# Minibinder swaps against a Neptunomonas S24 family peptidase

The target is an S24 family peptidase from Neptunomonas, possibly a single domain of the full protein.

Target sequence: MLNIIKVTGLSMSPVVSCGDFVIVRRTTRPKLGSIVVAIHPKYGQIIKRVVSLNDKEEFQLSGTNTNSISTQEMGWFPREACIGKVVLTIKKST

The site lies mostly on β-strands, where an edge open to backbone pairing adjoins a hydrophobic patch. The binder is a 73-residue miniprotein.

Starting binder sequence: DTVTVPVKIDGEIVAFIIITSNDGSDEALRFLNHFNKLYKKLSKKEKEKIKNGDDTVLIRLLKEAAELVQAEN

In silico complex, binder last:
């Protein structure tokens, strides 16, 4: 199952920016280094790279730009919070 | 507000469009119009690939529809 999602905010700028579209393939497990769409209980929809996996199948996302939410602040996501892997980004032309 | 709209081929859902914005319904409808026009222009072979679960052609159509919507904005 595929989703096409219009990006809001400054998620992973400049790689994934507000106004871009992303095509997301649903996955049962996020993989290290993949860009994923995840749901955070406080921050809502987040598009970031997976930087950690643990034995509980939980994952952490990269807080890599200066205006981003830190990895520590996002905490650990349960597997169920992963919507899917970003397989294509359609950049908004300027 | 978040708008979630199915993309359908012959009554079957093949993808969802998810847009969070004030104009999300308008963008979703424009996306669907572009997608349907692009689908109608596909060859028989390309349509068969989508029906058989090969999502390469489908991803291309979704990309092209998104680009057309972006060009209108």
């Amino acid at each position: 199952m595929l989703n096409i999602i219009k990006v809001t905010g400054l998620s992973m700028s400049p790689v994934v920016s507000c106004g871009d579209f992303v095509i997301v393939r649903r996955t049962t497990r996020p993989k290290l280094g993949s860009i994923v769409v995840a749901i955070h209980p406080k921050y809502g929809q987040i598009i970031k790279r997976v930087v950690s996996l643990n034995d509980k199948e939980e994952f952490q996302l990269s807080g890599t730009n200066t205006n981003s939410i830190s990895t520590q602040e996002m905490g650990w996501f349960p597997r169920e919070a992963c919507i899917g892997k970003v397989v294509l980004t359609i950049k908004k032309s300027t | 507000d978040t708008v979630t709209v199915p993309v359908k081929i012959d009554g079957e859902i093949v993808a969802f469009i998810i847009i969070t914005s004030n104009d999300g319904s308008d963008e979703a409808l424009r996306f669907l119009n572009h997608f349907n026009k692009l689908y109608k222009k596909l060859s028989k072979k390309e349509k068969e690939k989508i029906k058989n679960g090969d999502d390469t052609v489908l991803i291309r159509l979704l990309k092209e529809a998104a680009e057309l919507v972006q060009a209108e904005n």

Target residues L2 to K6 form the edge, which pairs with strand 2 of the binder. Binder helix 3 lies across target L2, F21, I23, L88 and I90, while helix 1 reaches target I4 and K6. Salt bridges join binder E27 to target K6 and binder D55 to target R25.

All structures and binding effects described here are computed predictions, not measurements. Each trial applies its swaps to the template, meaning the best design so far, and is compared with it. Swaps always refer to binder positions.

## Trial 1: L62D

The predicted effect of L62D is strongly unfavorable for binding. In the template, binder L62 on helix 3 rests against target I23. With aspartate there, the binder cannot be placed reliably on the target. A likely reason is the cost of stripping water from a carboxylate and burying it against a nonpolar surface. The starting design remains the template.

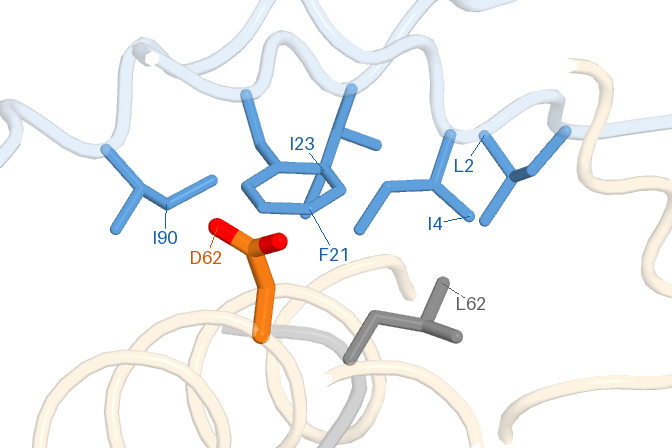
L62D overlaid on the template's pose, with the old side chain in gray, the new one in orange, and target L2, I4, F21, I23 and I90 in blue. These views use one predicted model apiece and draw its polar contacts as dashes; only those that persist from model to model count as bonds in the text.

## Trial 2: F31S

The F31S variant is predicted to bind more loosely than the template. Binder F31 extends from helix 1 to target I4, whereas serine keeps no consistent contact. Elsewhere, binder T20 gains a backbone hydrogen bond to target T8, binder D55 and I59 reach target L2, and binder E67 leaves target I90. The gains apparently do not make up for the lost hydrophobic cover, and the swap is dropped.

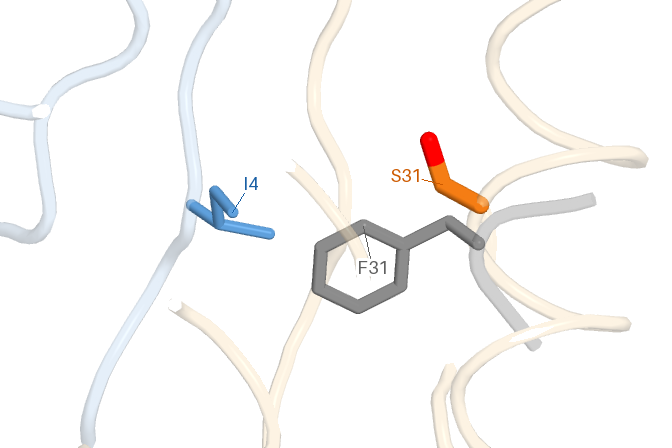
F31S beside target I4.

## Trial 3: I59T+K63T

With I59T+K63T installed, the design is expected to be an inferior binder. On helix 3, binder I59 originally meets target I23, and binder K63 lies along target L88 and I90. The variant docks differently, with T59 only grazing target F21 and T63 only grazing target I4. Threonine is short, partly polar and a modest helix former, which may matter at either position. Neither swap is kept.

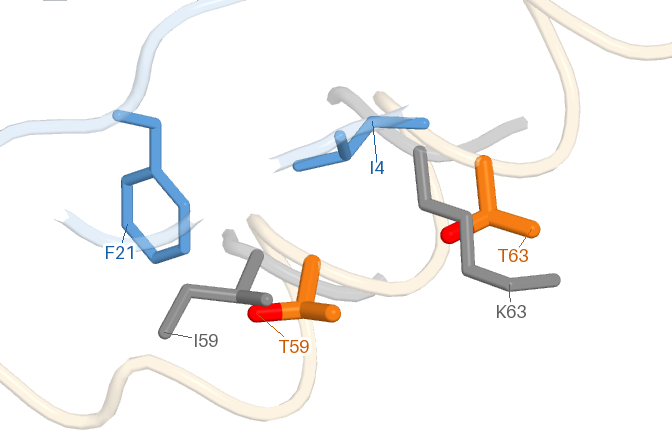
I59T+K63T with target I4 and F21, the template overlaid on the variant's pose.

## Trial 4: F16P

The computed effect of F16P is favorable for binding. Binder F16 on strand 2 touches target M1 and makes backbone hydrogen bonds with target L2 and I4. Proline keeps the M1 contact and the I4 bond, and adds packing against target N3. It has no backbone NH, and the bond to target L2 disappears, but binder V14 now pairs with that residue instead. Binder I18 loses its contact with target N3, as does binder E67 with target I90.

Proline usually disrupts strands, so it may be accommodated here because it sits near the end of the paired stretch, where the backbone can adjust. The F16P variant becomes the template.

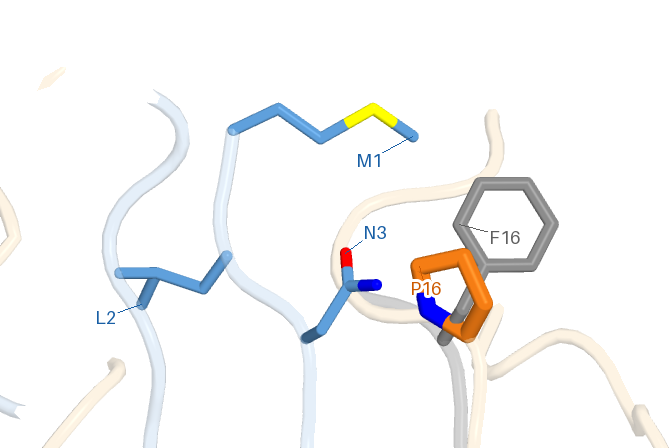
F16P alongside target M1, L2 and N3.

## Trial 5: T20M+Q70W

The T20M+Q70W variant is modelled as binding far more loosely than the template. Binder T20 on strand 2 only brushes target T8. Binder Q70 on helix 3 does more, hydrogen bonding to the backbone of target G19 and I90 while contacting target F21 and K92. No dependable pose emerges for the variant. Tryptophan may be too bulky and cannot reproduce glutamine's amide bonding, although the methionine could also contribute. The template is unchanged.

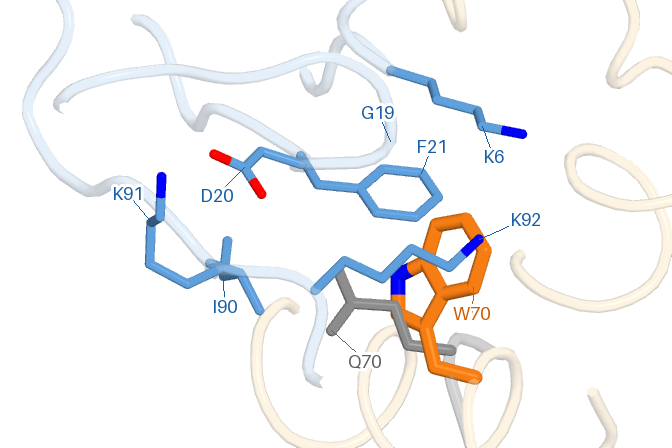
Q70W on the template's pose, among target residues including G19, F21, I90 and K92.

## Trial 6: F31I

With F31I in place, the binder is predicted to be greatly inferior. Binder F31 contacts target I4, but I31 meets target L2, I23 and L88 in a different docking arrangement. These contacts reflect a relocated binder, so they are not additions to the existing interface. A β-branched side chain may fill the ring's space poorly in this template. The swap is not carried forward.

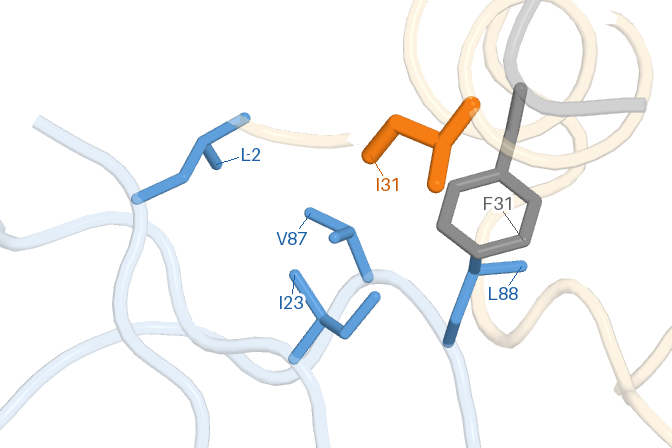
F31I with target L2, I23, V87 and L88, the template overlaid on the variant's pose.

## Trial 7: I17V+I19G

The predicted effect of I17V+I19G on binding is highly unfavorable. Both positions are on strand 2, where binder I17 sits against target I4 and binder I19 against target K6. The variant has no well-defined bound position. Valine trims a methyl group, while glycine removes a whole side chain and frees the backbone, so the pair plausibly weakens both packing and the strand itself. Both isoleucines stay.

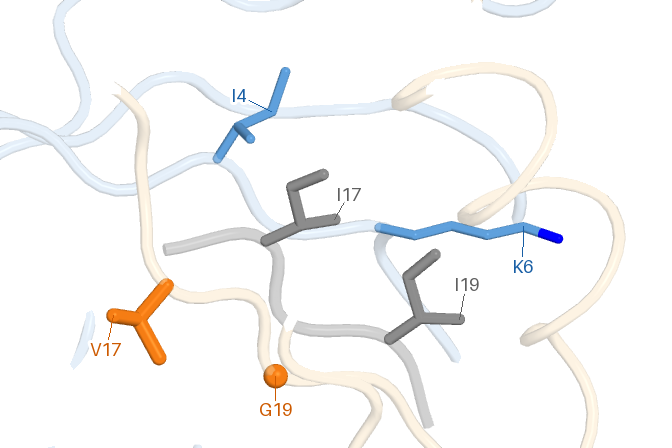
I17V+I19G on the template's pose, next to target I4 and K6.

## Trial 8: I18T

The I18T variant is expected to bind less tightly than the template. Binder I18 is central to the strand pairing, with backbone hydrogen bonds to target I4 and K6 and its side chain against target I5. In the variant's different pose, T18 bonds to the backbone of target K91 instead. Threonine generally suits strands, which suggests that isoleucine's hydrophobic contact helps select the edge the binder pairs with. The template keeps I18.

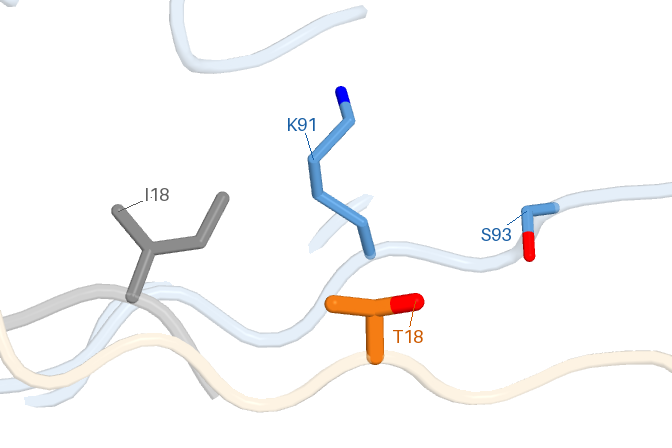
I18T with target K91 and S93, the template overlaid on the variant's pose.

## Trial 9: I59F+K63L

With I59F+K63L installed, the design is computed to be a much poorer binder. The template's I59 covers target I23, and its K63 spans target L88 and I90, but the variant yields no trustworthy complex. Both replacements are nonpolar, so hydrophobicity alone seems insufficient on this patch. Together with trial 3, this points to a shape requirement at one or both positions. The pair is set aside.

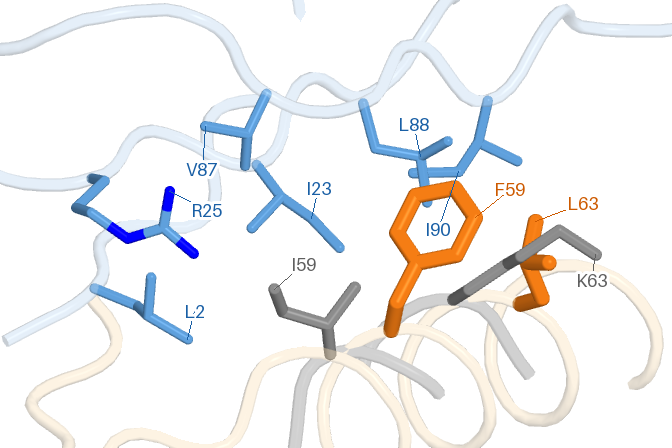
I59F+K63L on the template's pose, facing target residues including I23, L88 and I90.

## Trial 10: L62K

The modelled effect of L62K is strongly unfavorable for binding. In the current template, binder L62 contacts target L2 and I23, and lysine leaves the binder without a reliable placement. Since both a negative and a positive side chain fare badly here, the likely problem is burying a charge of either sign. L62 is retained.

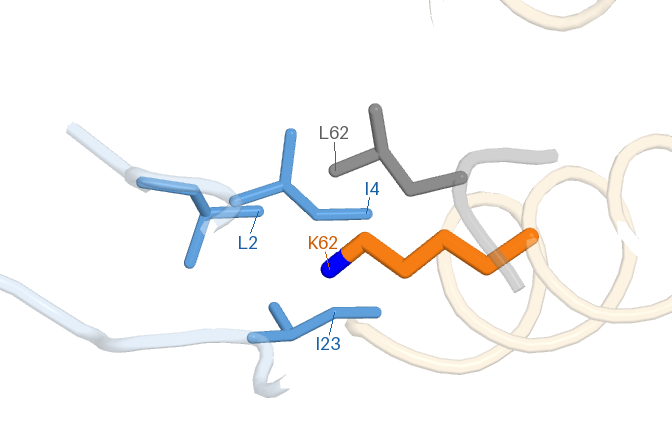
L62K on the template's pose, near target L2, I4 and I23.

## Trial 11: K63R

The K63R variant is predicted to bind much more loosely than the template. Arginine keeps the positive charge and lies against target L88 and I90, as lysine does. The only contact lost is elsewhere, in the backbone pairing of binder V14 with target L2. The contacts do not readily explain so large an effect. The template keeps K63.

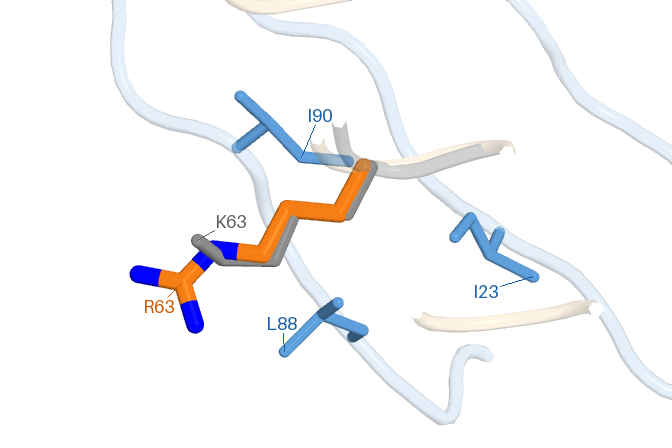
K63R with target I23, L88 and I90.

## Trial 12: P16L+F31I

With P16L+F31I installed, the design is expected to be a superior binder. Leucine returns an NH to binder position 16, which again hydrogen bonds with the backbone of both target L2 and I4. It still touches target M1, while contact with target N3 passes to binder I18. On helix 1, position 31 moves from target I4 to target F21. Binder E27 also reaches target F21 and binder I59 adds target L2, though binder Q70 loses its hydrogen bonds to target G19 and I90.

F31I alone fares far worse on the same template in trial 6, so the gain appears to depend on P16L, by itself or in combination. The restored hydrogen bond is unlikely to be the whole reason, because F16 also makes it and ranks below proline. This variant becomes the template, with both swaps carried forward.

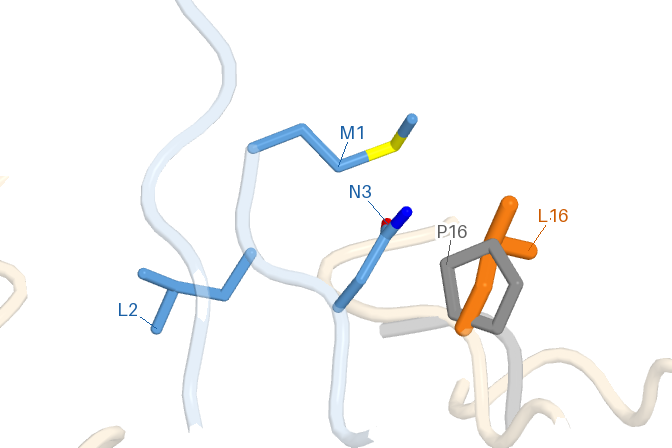
P16L alongside target M1, L2 and N3.

## Trial 13: I19Y+K63F

The computed effect of I19Y+K63F is heavily unfavorable for binding. Binder I19 now contacts both target K6 and F21, and binder K63 still lies over target L88 and I90. With aromatic rings at both positions, no credible pose is found. Rigid, bulky groups may crowd the interface, but the two swaps cannot be judged separately. Neither is kept.

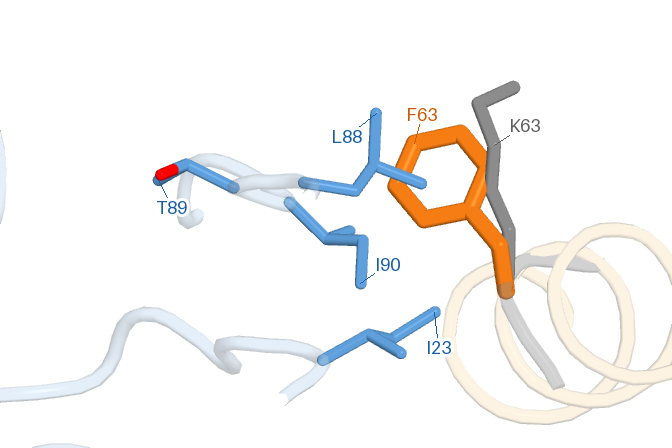
K63F on the template's pose, with target I23, L88, T89 and I90.

## Trial 14: I13W+L58M

The I13W+L58M variant is predicted to bind far more weakly than the template. Binder I13 on strand 2 makes only glancing contact with target M1, and binder L58 on helix 3 rests on target L2. The variant's placement is too uncertain to show new contacts, leaving the cause unclear. Tryptophan's bulk or methionine's flexibility could disturb either the interface or the binder's own fold. The template stands.

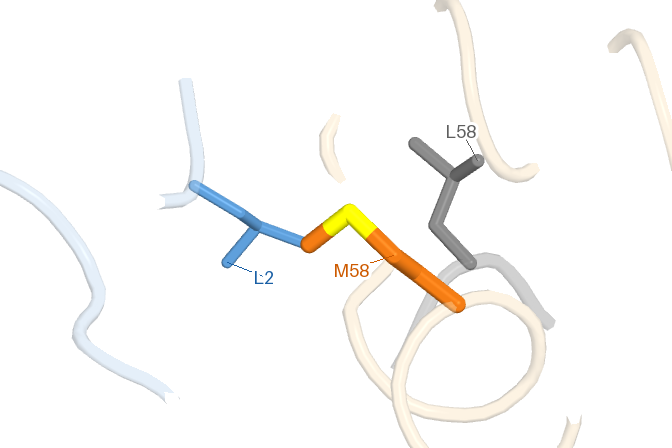
L58M on the template's pose, beside target L2.

## Trial 15: I19N

With I19N in place, the binder is expected to be far inferior. Isoleucine's packing against target K6 and F21 gives way to no stable contact, and the pose shifts. Binder A15, E27 and L62 also lose touch with target L2, F21 and I4, respectively. Asparagine is polar and a poor strand former, and these scattered losses suggest that I19 helps seat the whole binder. The swap is dropped.

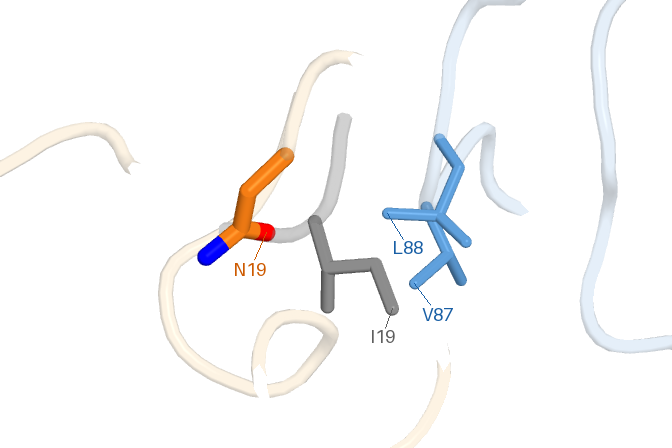
I19N with target V87 and L88, the template overlaid on the variant's pose.

## Trial 16: D55A

The predicted effect of D55A is strongly unfavorable for binding. Binder D55 on helix 3 forms a salt bridge with target R25 and touches target L2. Alanine holds neither contact, the pose shifts, and binder A15 separates from target L2. The charge pair probably helps locate the helix at the rim of the hydrophobic patch. The template keeps D55.

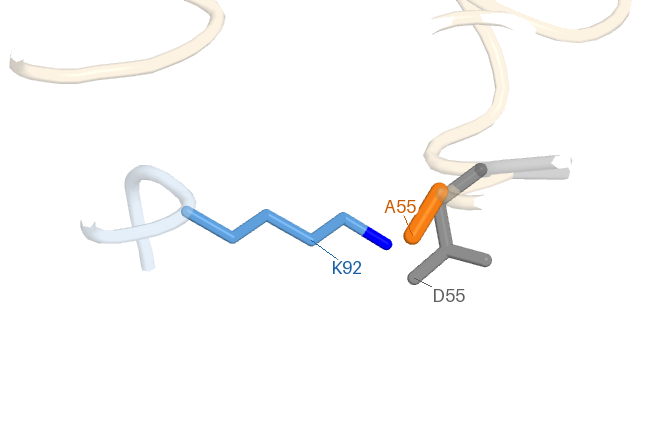
D55A with target K92, the template overlaid on the variant's pose.

## The best design

The best design overall is the variant from trial 12. It differs from the start by F16L+F31I, is predicted to bind far better, and has a confidently modelled interface.

Final binder sequence: DTVTVPVKIDGEIVALIIITSNDGSDEALRILNHFNKLYKKLSKKEKEKIKNGDDTVLIRLLKEAAELVQAEN

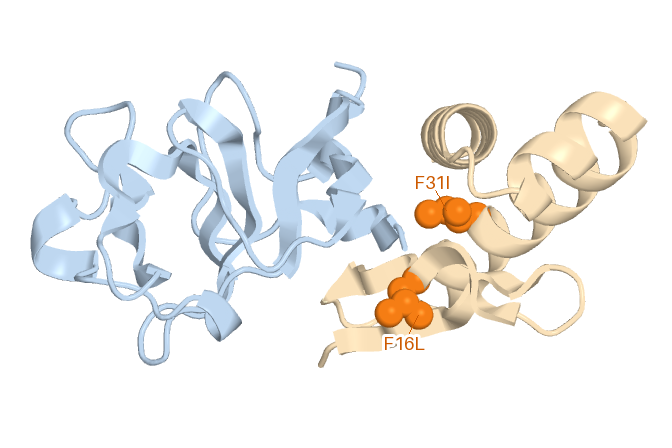
The whole final complex, with the target in pale blue, the binder in pale orange, and the F16L+F31I side chains as orange spheres.

## What this target wants from a binder

The predictions favor a strand that pairs with the backbone of target L2, I4 and K6 through binder positions 16 and 18. Its side chains are best kept nonpolar, with binder A15 against target L2, I17 against target I4, I18 against target I5, and I19 against target K6 and F21. Leucine at 16 with isoleucine at 31 is the best combination tried, but isoleucine at 31 is disfavored when position 16 is proline.

On helix 3, the models favor aliphatic residues at binder 58, 59 and 62 over target L2, I4 and I23, and lysine at 63 across target L88 and I90, where even arginine is a poor substitute. Binder A66 and Q70 help cover target F21. Aspartate is favored at 55, opposite target R25. Binder E27 similarly pairs with target K6, though no trial tests it.

The predictions argue against a charge at binder 62, small polar residues at 18, 19 or 31, and removing the acid at 55. Every variant that introduces an aromatic residue also ranks far worse, although each carries a second swap, so the rings alone cannot be blamed.